# A helical minibinder for an HPt domain

The target was an HPt (histidine phosphotransfer) domain-containing protein from Wenzhouxiangellaceae.

Target sequence: MTKPLLCPSQLAEIRALEKVRPGFPEQMLALFGEAARESLDGCFGAWLSEDGPQLQSFAHRLKGTAASFGALELRQKAERLEIDAGRETPIERQRLTDIEQTIEATRQAYADWLSRT

Starting 80-residue binder: SSESEAKRALLELLGRFIARQREFFEEQGRDEYVFVAKQLGIEIPIEEADQSKYQTPSLKKEFAILRALTEDYKRMKRNL

In silico complex, binder last:
Amino acid sequence: MTKPLLCPSQLAEIRALEKVRPGFPEQMLALFGEAARESLDGCFGAWLSEDGPQLQSFAHRLKGTAASFGALELRQKAERLEIDAGRETPIERQRLTDIEQTIEATRQAYADWLSRT
Amino acid sequence: SSESEAKRALLELLGRFIARQREFFEEQGRDEYVFVAKQLGIEIPIEEADQSKYQTPSLKKEFAILRALTEDYKRMKRNL
Repeated sequence: MTKPLLCPSQLAEIRALEKVRPGFPEQMLALFGEAARESLDGCFGAWLSEDGPQLQSFAHRLKGTAASFGALELRQKAERLEIDAGRETPIERQRLTDIEQTIEATRQAYADWLSRT
Repeated sequence: SSESEAKRALLELLGRFIARQREFFEEQGRDEYVFVAKQLGIEIPIEEADQSKYQTPSLKKEFAILRALTEDYKRMKRNL
């Protein structure tokens, strides 16, 4: 059983804040995409350099970004990566490409949600 | 009135959102937390506030959004 990509209650909060700031949900989607990409690129760079502490740091940042947007599956994967990087456990490249795919699926799910009423 | 109730509910939702994002920033690291803490009036040492090298473009945008929402919260609370 897979964890849902997005938290419905957090999405509802983001949508409601449009009453405070017009376009806020769209702004948050753009920010998620940018922030997740920055952290993922950092993860790849650290992984290539075999820099465990740096990988842990970028995984931690990605976890926070995911929590901020209600990205439940991404948060779980980023947390696991952070833990494993902190233990200096060998990390397969596929772990990072799986996270990349989860980011894209999350971004697409959020965009699809925005297109509904 | 029902308009007044709706404004109160929105203010409470905004407050909860700001608080949750503040927890997120505390987890992101000390330097990012310093910027958020200043926006929320939490006093911190000035040397920590000058560590701009730890900020990324997306975090700066996120902080700017949180700062704007915090000012919105204060304004809405005063007008309630």

The site was largely helical, with a hydrophobic patch around target L17, V20, F24 and L31 and polar residues including E13, R21, E34, E38, H60 and R61. All structures and binding effects described here were inferred by computation, not observed. Each mutant was compared with the template, the best design up to that point.

## The polar rim and the second helix

The first substitution, E32Q, replaced a binder glutamate that formed a salt bridge with target R61. Predicted binding was better than that of the starting design, and the mutant became the template. Q32 made no steady contact, but binder Q28, D31 and F35 gained contacts with target T65, H60 and Q54, respectively. Removing the charge may have let this stretch settle more favorably.

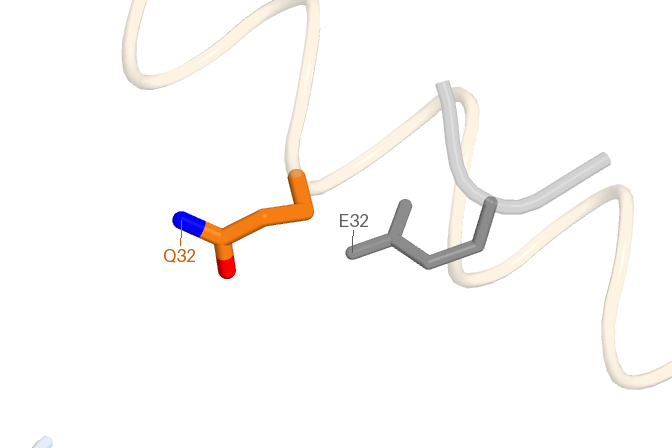
E32Q, with the old side chain (gray) overlaid on the new (orange); target residues, blue in other close-ups, are too distant to appear. In every panel, a dashed line is a polar contact in that particular model; the description keeps to bonds found in a majority of the models.

Binder I65, in the second helix, packed against target Q27. I65L was expected to weaken binding greatly and was discarded. The leucine reached target F24 as well, but the pose shifted and the recently gained contacts disappeared. The shape of the side chain apparently mattered, since its size was unchanged.

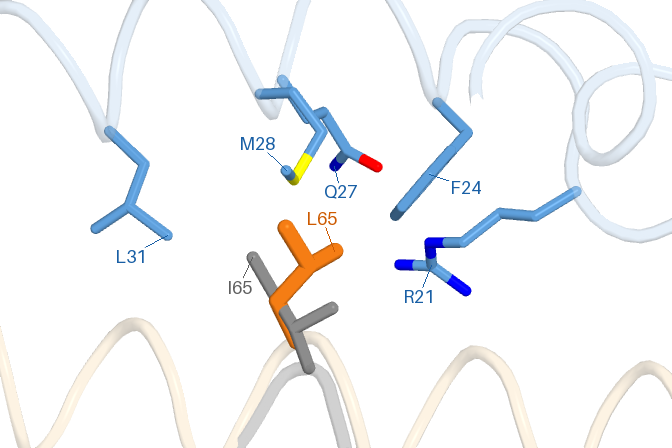
I65L among target R21, F24, Q27, M28 and L31.

Binder R75 only grazed target V20. When R75V was introduced, modelled binding weakened, so arginine stayed. The valine had no steady partner, and the contacts offered little explanation, although valine is generally less suited to a helix.

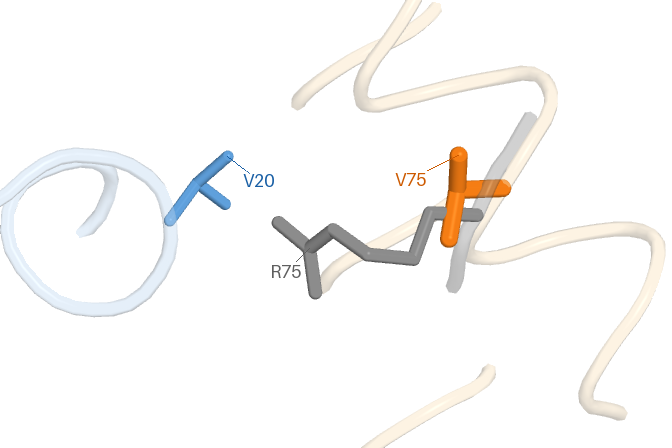
R75V near target V20.

Binder D31 lay against target H60 and hydrogen-bonded to it. D31A came out ahead of the template in the predictions and was carried forward. Alanine merely brushed H60, suggesting that the hydrogen bond had not repaid the cost of shielding a carboxylate from water. Alanine also favors helices.

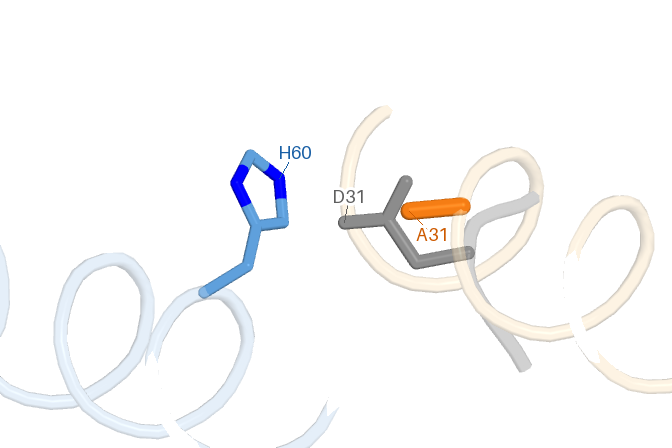
D31A beside target H60.

## The middle of the interface

Binder F24 rested on target A67 and S68. Predicted binding after F24N was on par with that of the template, which was retained. Asparagine made only glancing contact with target G64, A67 and S68, so the ring seemed to contribute little at this stage.

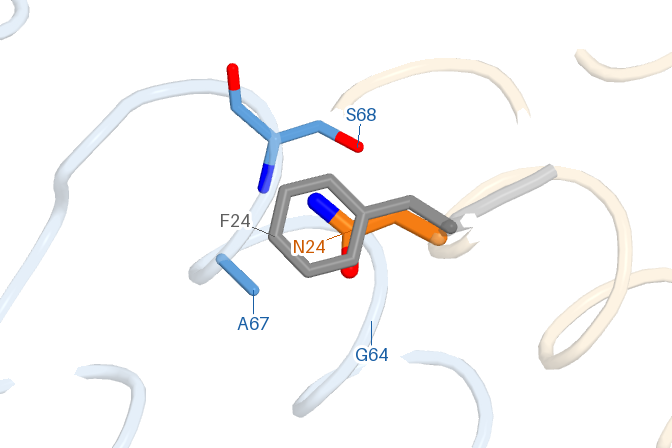
F24N opposite target G64, A67 and S68.

Q28S/E62N/A68E changed binder residues in both helices. Q28 had hydrogen-bonded to target R61 and packed on G64, E62 had touched target L31 and paired with R61, and A68 had made a backbone hydrogen bond to target R21. The combination was expected to weaken binding severely and was dropped. No reliable pose emerged, and no single substitution could be blamed.

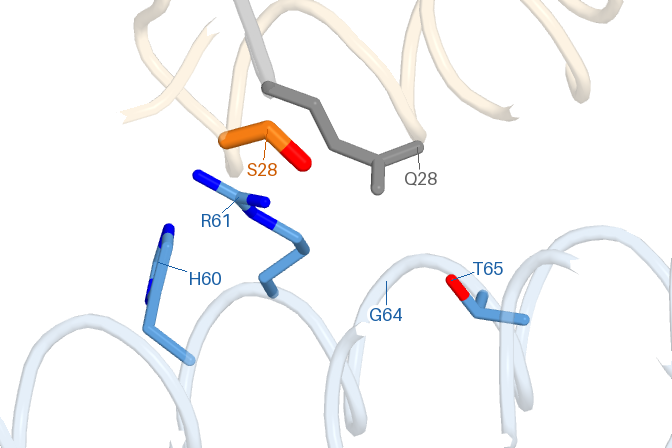
Q28S with target H60, R61, G64 and T65.

The next mutant was Q21F/F25Y/E62I. Binder Q21 had hydrogen-bonded to target S68, F25 had barely reached that serine, and E62 had contacted target L31 and R61. With these introduced, computed binding improved, and all three entered the template. F21 packed against target M28, L31 and F69, I62 kept the contact with L31, and Y25 had no steady partner. Better burial of hydrophobic surface was a plausible cause, though the individual contributions were not separated.

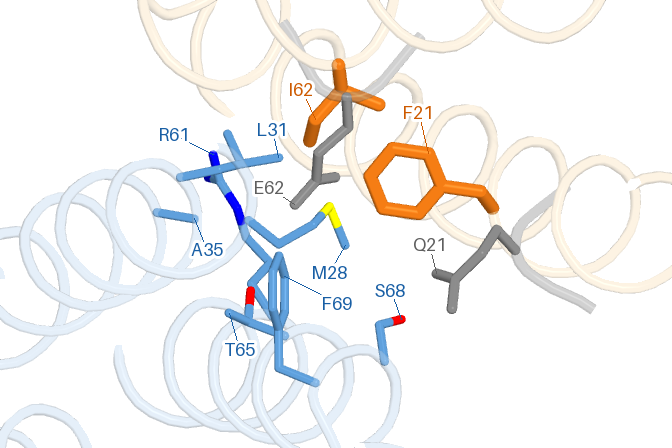
Q21F and E62I amid target M28, L31, A35, R61, T65, S68 and F69.

## Opposite target R61

In this template, binder Q32 hydrogen-bonded to target R61. The reversion Q32E fell far behind in the predictions and was rejected. The salt bridge returned, but binder F17 lost target M28 and F21 lost target L31, although other contacts formed. The ion pair may have come at the expense of hydrophobic packing.

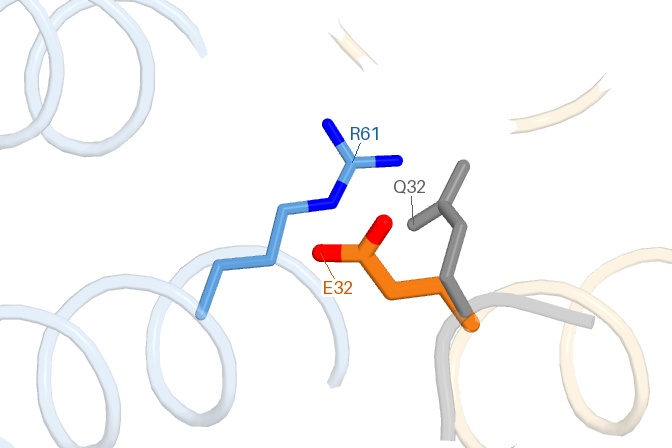
Q32E facing target R61, with the earlier binder overlaid on the new pose.

Q32V replaced the same hydrogen-bonding glutamine with a short, branched side chain. Predicted binding was much worse than that of the template, and glutamine remained. The mutant had no dependable pose. Lack of charge was evidently insufficient here, and glutamine's reach or polarity probably mattered too.

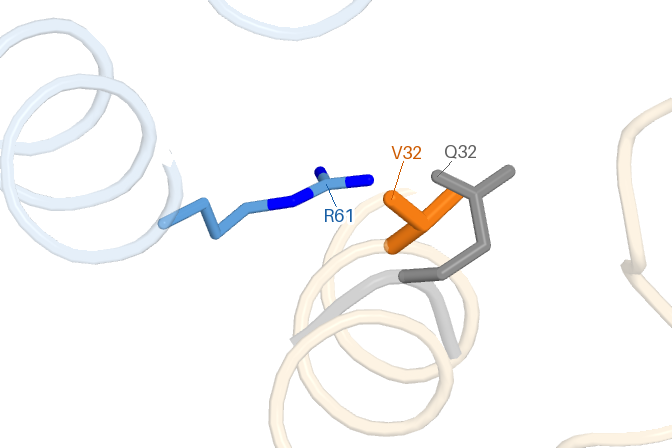
Q32V superimposed on the template's pose, near target R61.

## The hydrophobic patch and its borders

Binder R20 formed a salt bridge with target E13. R20Q was expected to weaken binding sharply and was not kept. The binder shifted, placing Q20 against target G64 and A67, while binder L10, L13 and L14 lost contacts with target V20, E13 and L17, respectively. The salt bridge probably helped hold the first helix in register.

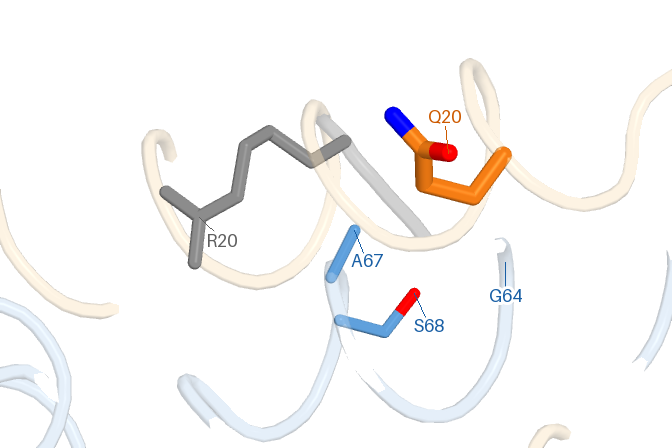
R20Q with target G64, A67 and S68, the earlier binder overlaid on the new pose.

Binder L13 packed on target E13 and L17. With L13K in place, modelled binding stayed about the same, and the template was unchanged. Lysine only skimmed target A16, which suggested a peripheral position whose packing was dispensable.

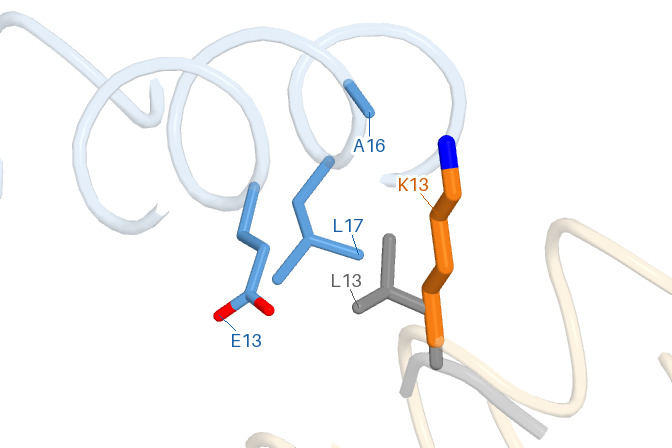
L13K near target E13, A16 and L17.

The neighboring binder L14 contacted target L17 and V20. L14I was predicted to finish well behind the template and was set aside. Isoleucine touched the same residues, but binder F21 lost target L31, and binder F24 lost target T65 and S68. Branching closer to the backbone may have altered how the whole helix lay.

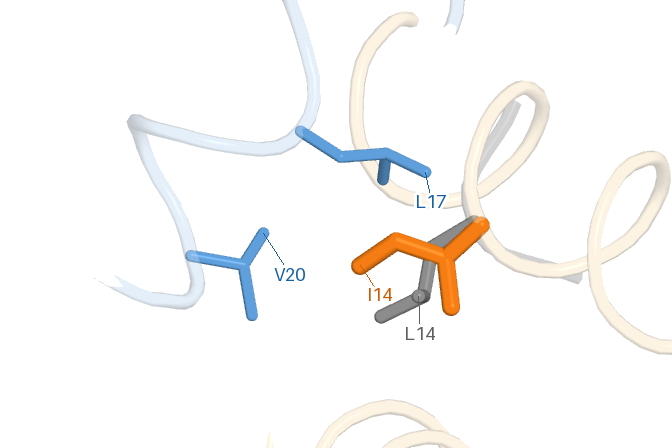
L14I against target L17 and V20.

Q32F/P57Y/A68G spanned both helices. Binder Q32 had its hydrogen bond to target R61, P57 lightly touched target E34 and E38, and A68 grazed target R21. Computed binding was far poorer than that of the template, which stood. No convincing pose was found. Loss of Q32 was a reasonable suspect, but the added tyrosine or the helix-destabilizing glycine could also have contributed.

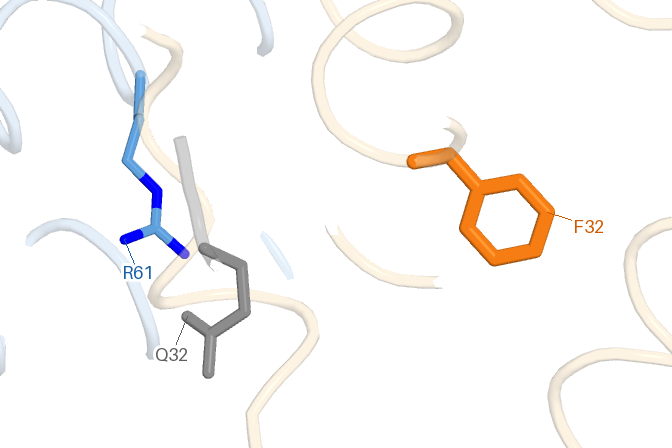
Q32F laid onto the template's pose, beside target R61.

In F17Y/Q32N/K61F, the original binder F17 had packed on target L17, F24 and M28, Q32 had bonded to target R61, and K61 had formed a salt bridge with target E34. These substitutions were expected to impair binding greatly and were discarded. Without a trustworthy pose, the effects of the added hydroxyl, shorter amide and lost charge could not be distinguished.

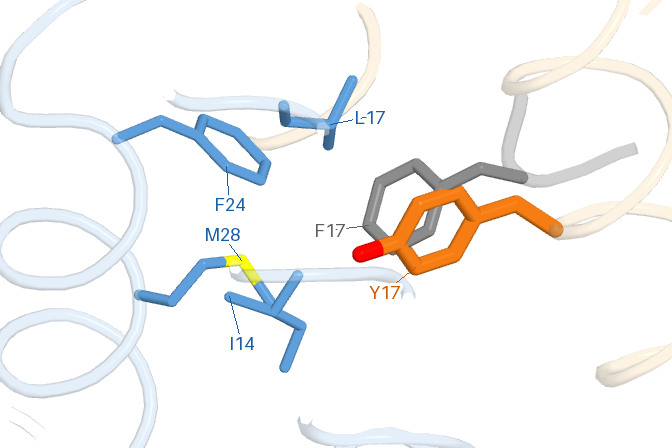
F17Y with target I14, L17, F24 and M28.

L14A shortened the binder leucine that lay on target L17 and V20. Its introduction weakened predicted binding markedly, so leucine was retained. Alanine scarcely reached either residue, and binder F21 again lost target L31. Together with L14I, this suggested that both the bulk and the shape of leucine helped seat the helix.

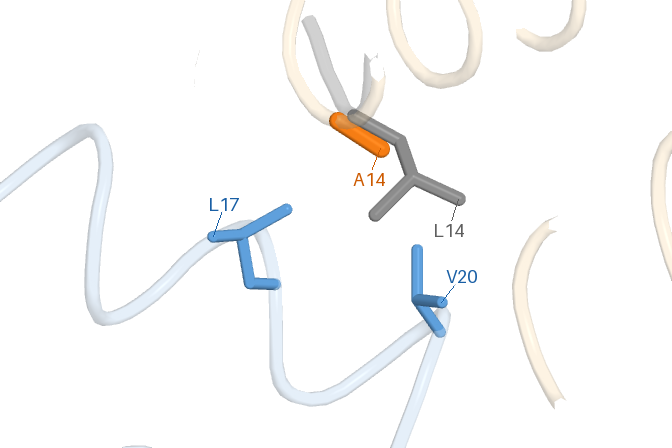
L14A facing target L17 and V20.

F17Y alone added a hydroxyl to the binder ring that contacted target L17, F24 and M28. It came out level with the template in the predictions and was not adopted. Tyrosine kept target L17 and F24 and exchanged M28 for I14, so there seemed to be room for the hydroxyl. The result for F17Y/Q32N/K61F therefore probably arose from its other substitutions or from their combination.

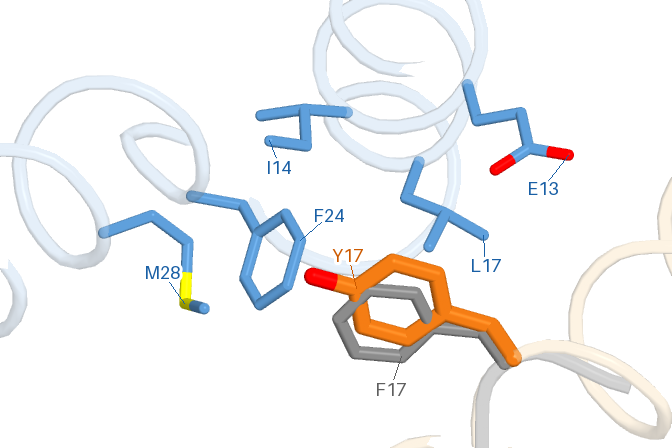
F17Y among target E13, I14, L17, F24 and M28.

## What the target wants from a binder

The best design carried Q21F/F25Y/D31A/E32Q/E62I. It had a confidently modelled interface and was predicted to bind far better than the starting design.

Final sequence: SSESEAKRALLELLGRFIARFREFYEEQGRAQYVFVAKQLGIEIPIEEADQSKYQTPSLKKIFAILRALTEDYKRMKRNL

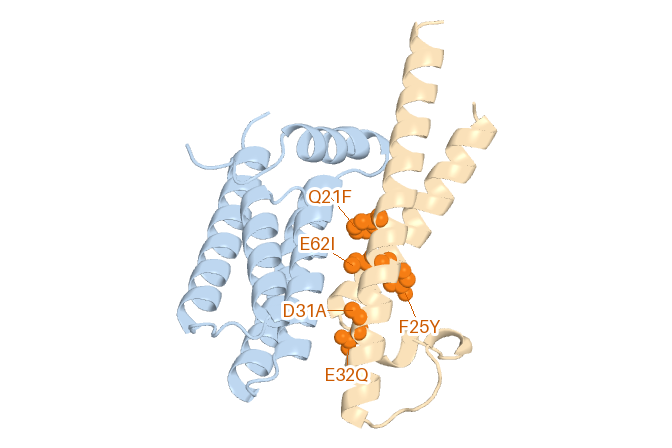
The final complex, with the target pale blue, the binder pale orange and the substituted side chains as orange spheres.

The predictions favored a closely fitted hydrophobic center: binder L14 on target L17 and V20, an aromatic residue at binder position 17 against target L17 and F24, and binder I65 on target Q27. Binder F21 and I62, beside target L31, were favored as part of a group with Y25. Binder positions 13 and 24 each tolerated a polar replacement.

Around that center, the predictions favored binder R20 opposite target E13, a small neutral residue at position 31 and glutamine at position 32 near target H60 and R61, and arginine over valine at position 75. The final model also paired binder K61 with target E34, D72 with target R21, and T56 and S58 with target E38, though none of these was tested alone. The changes to avoid, by these predictions, were acidic residues at binder positions 31 and 32, valine at 32, loss of the arginine at 20, a smaller side chain at 14, and even the seemingly conservative exchange of leucine and isoleucine at 14 or 65.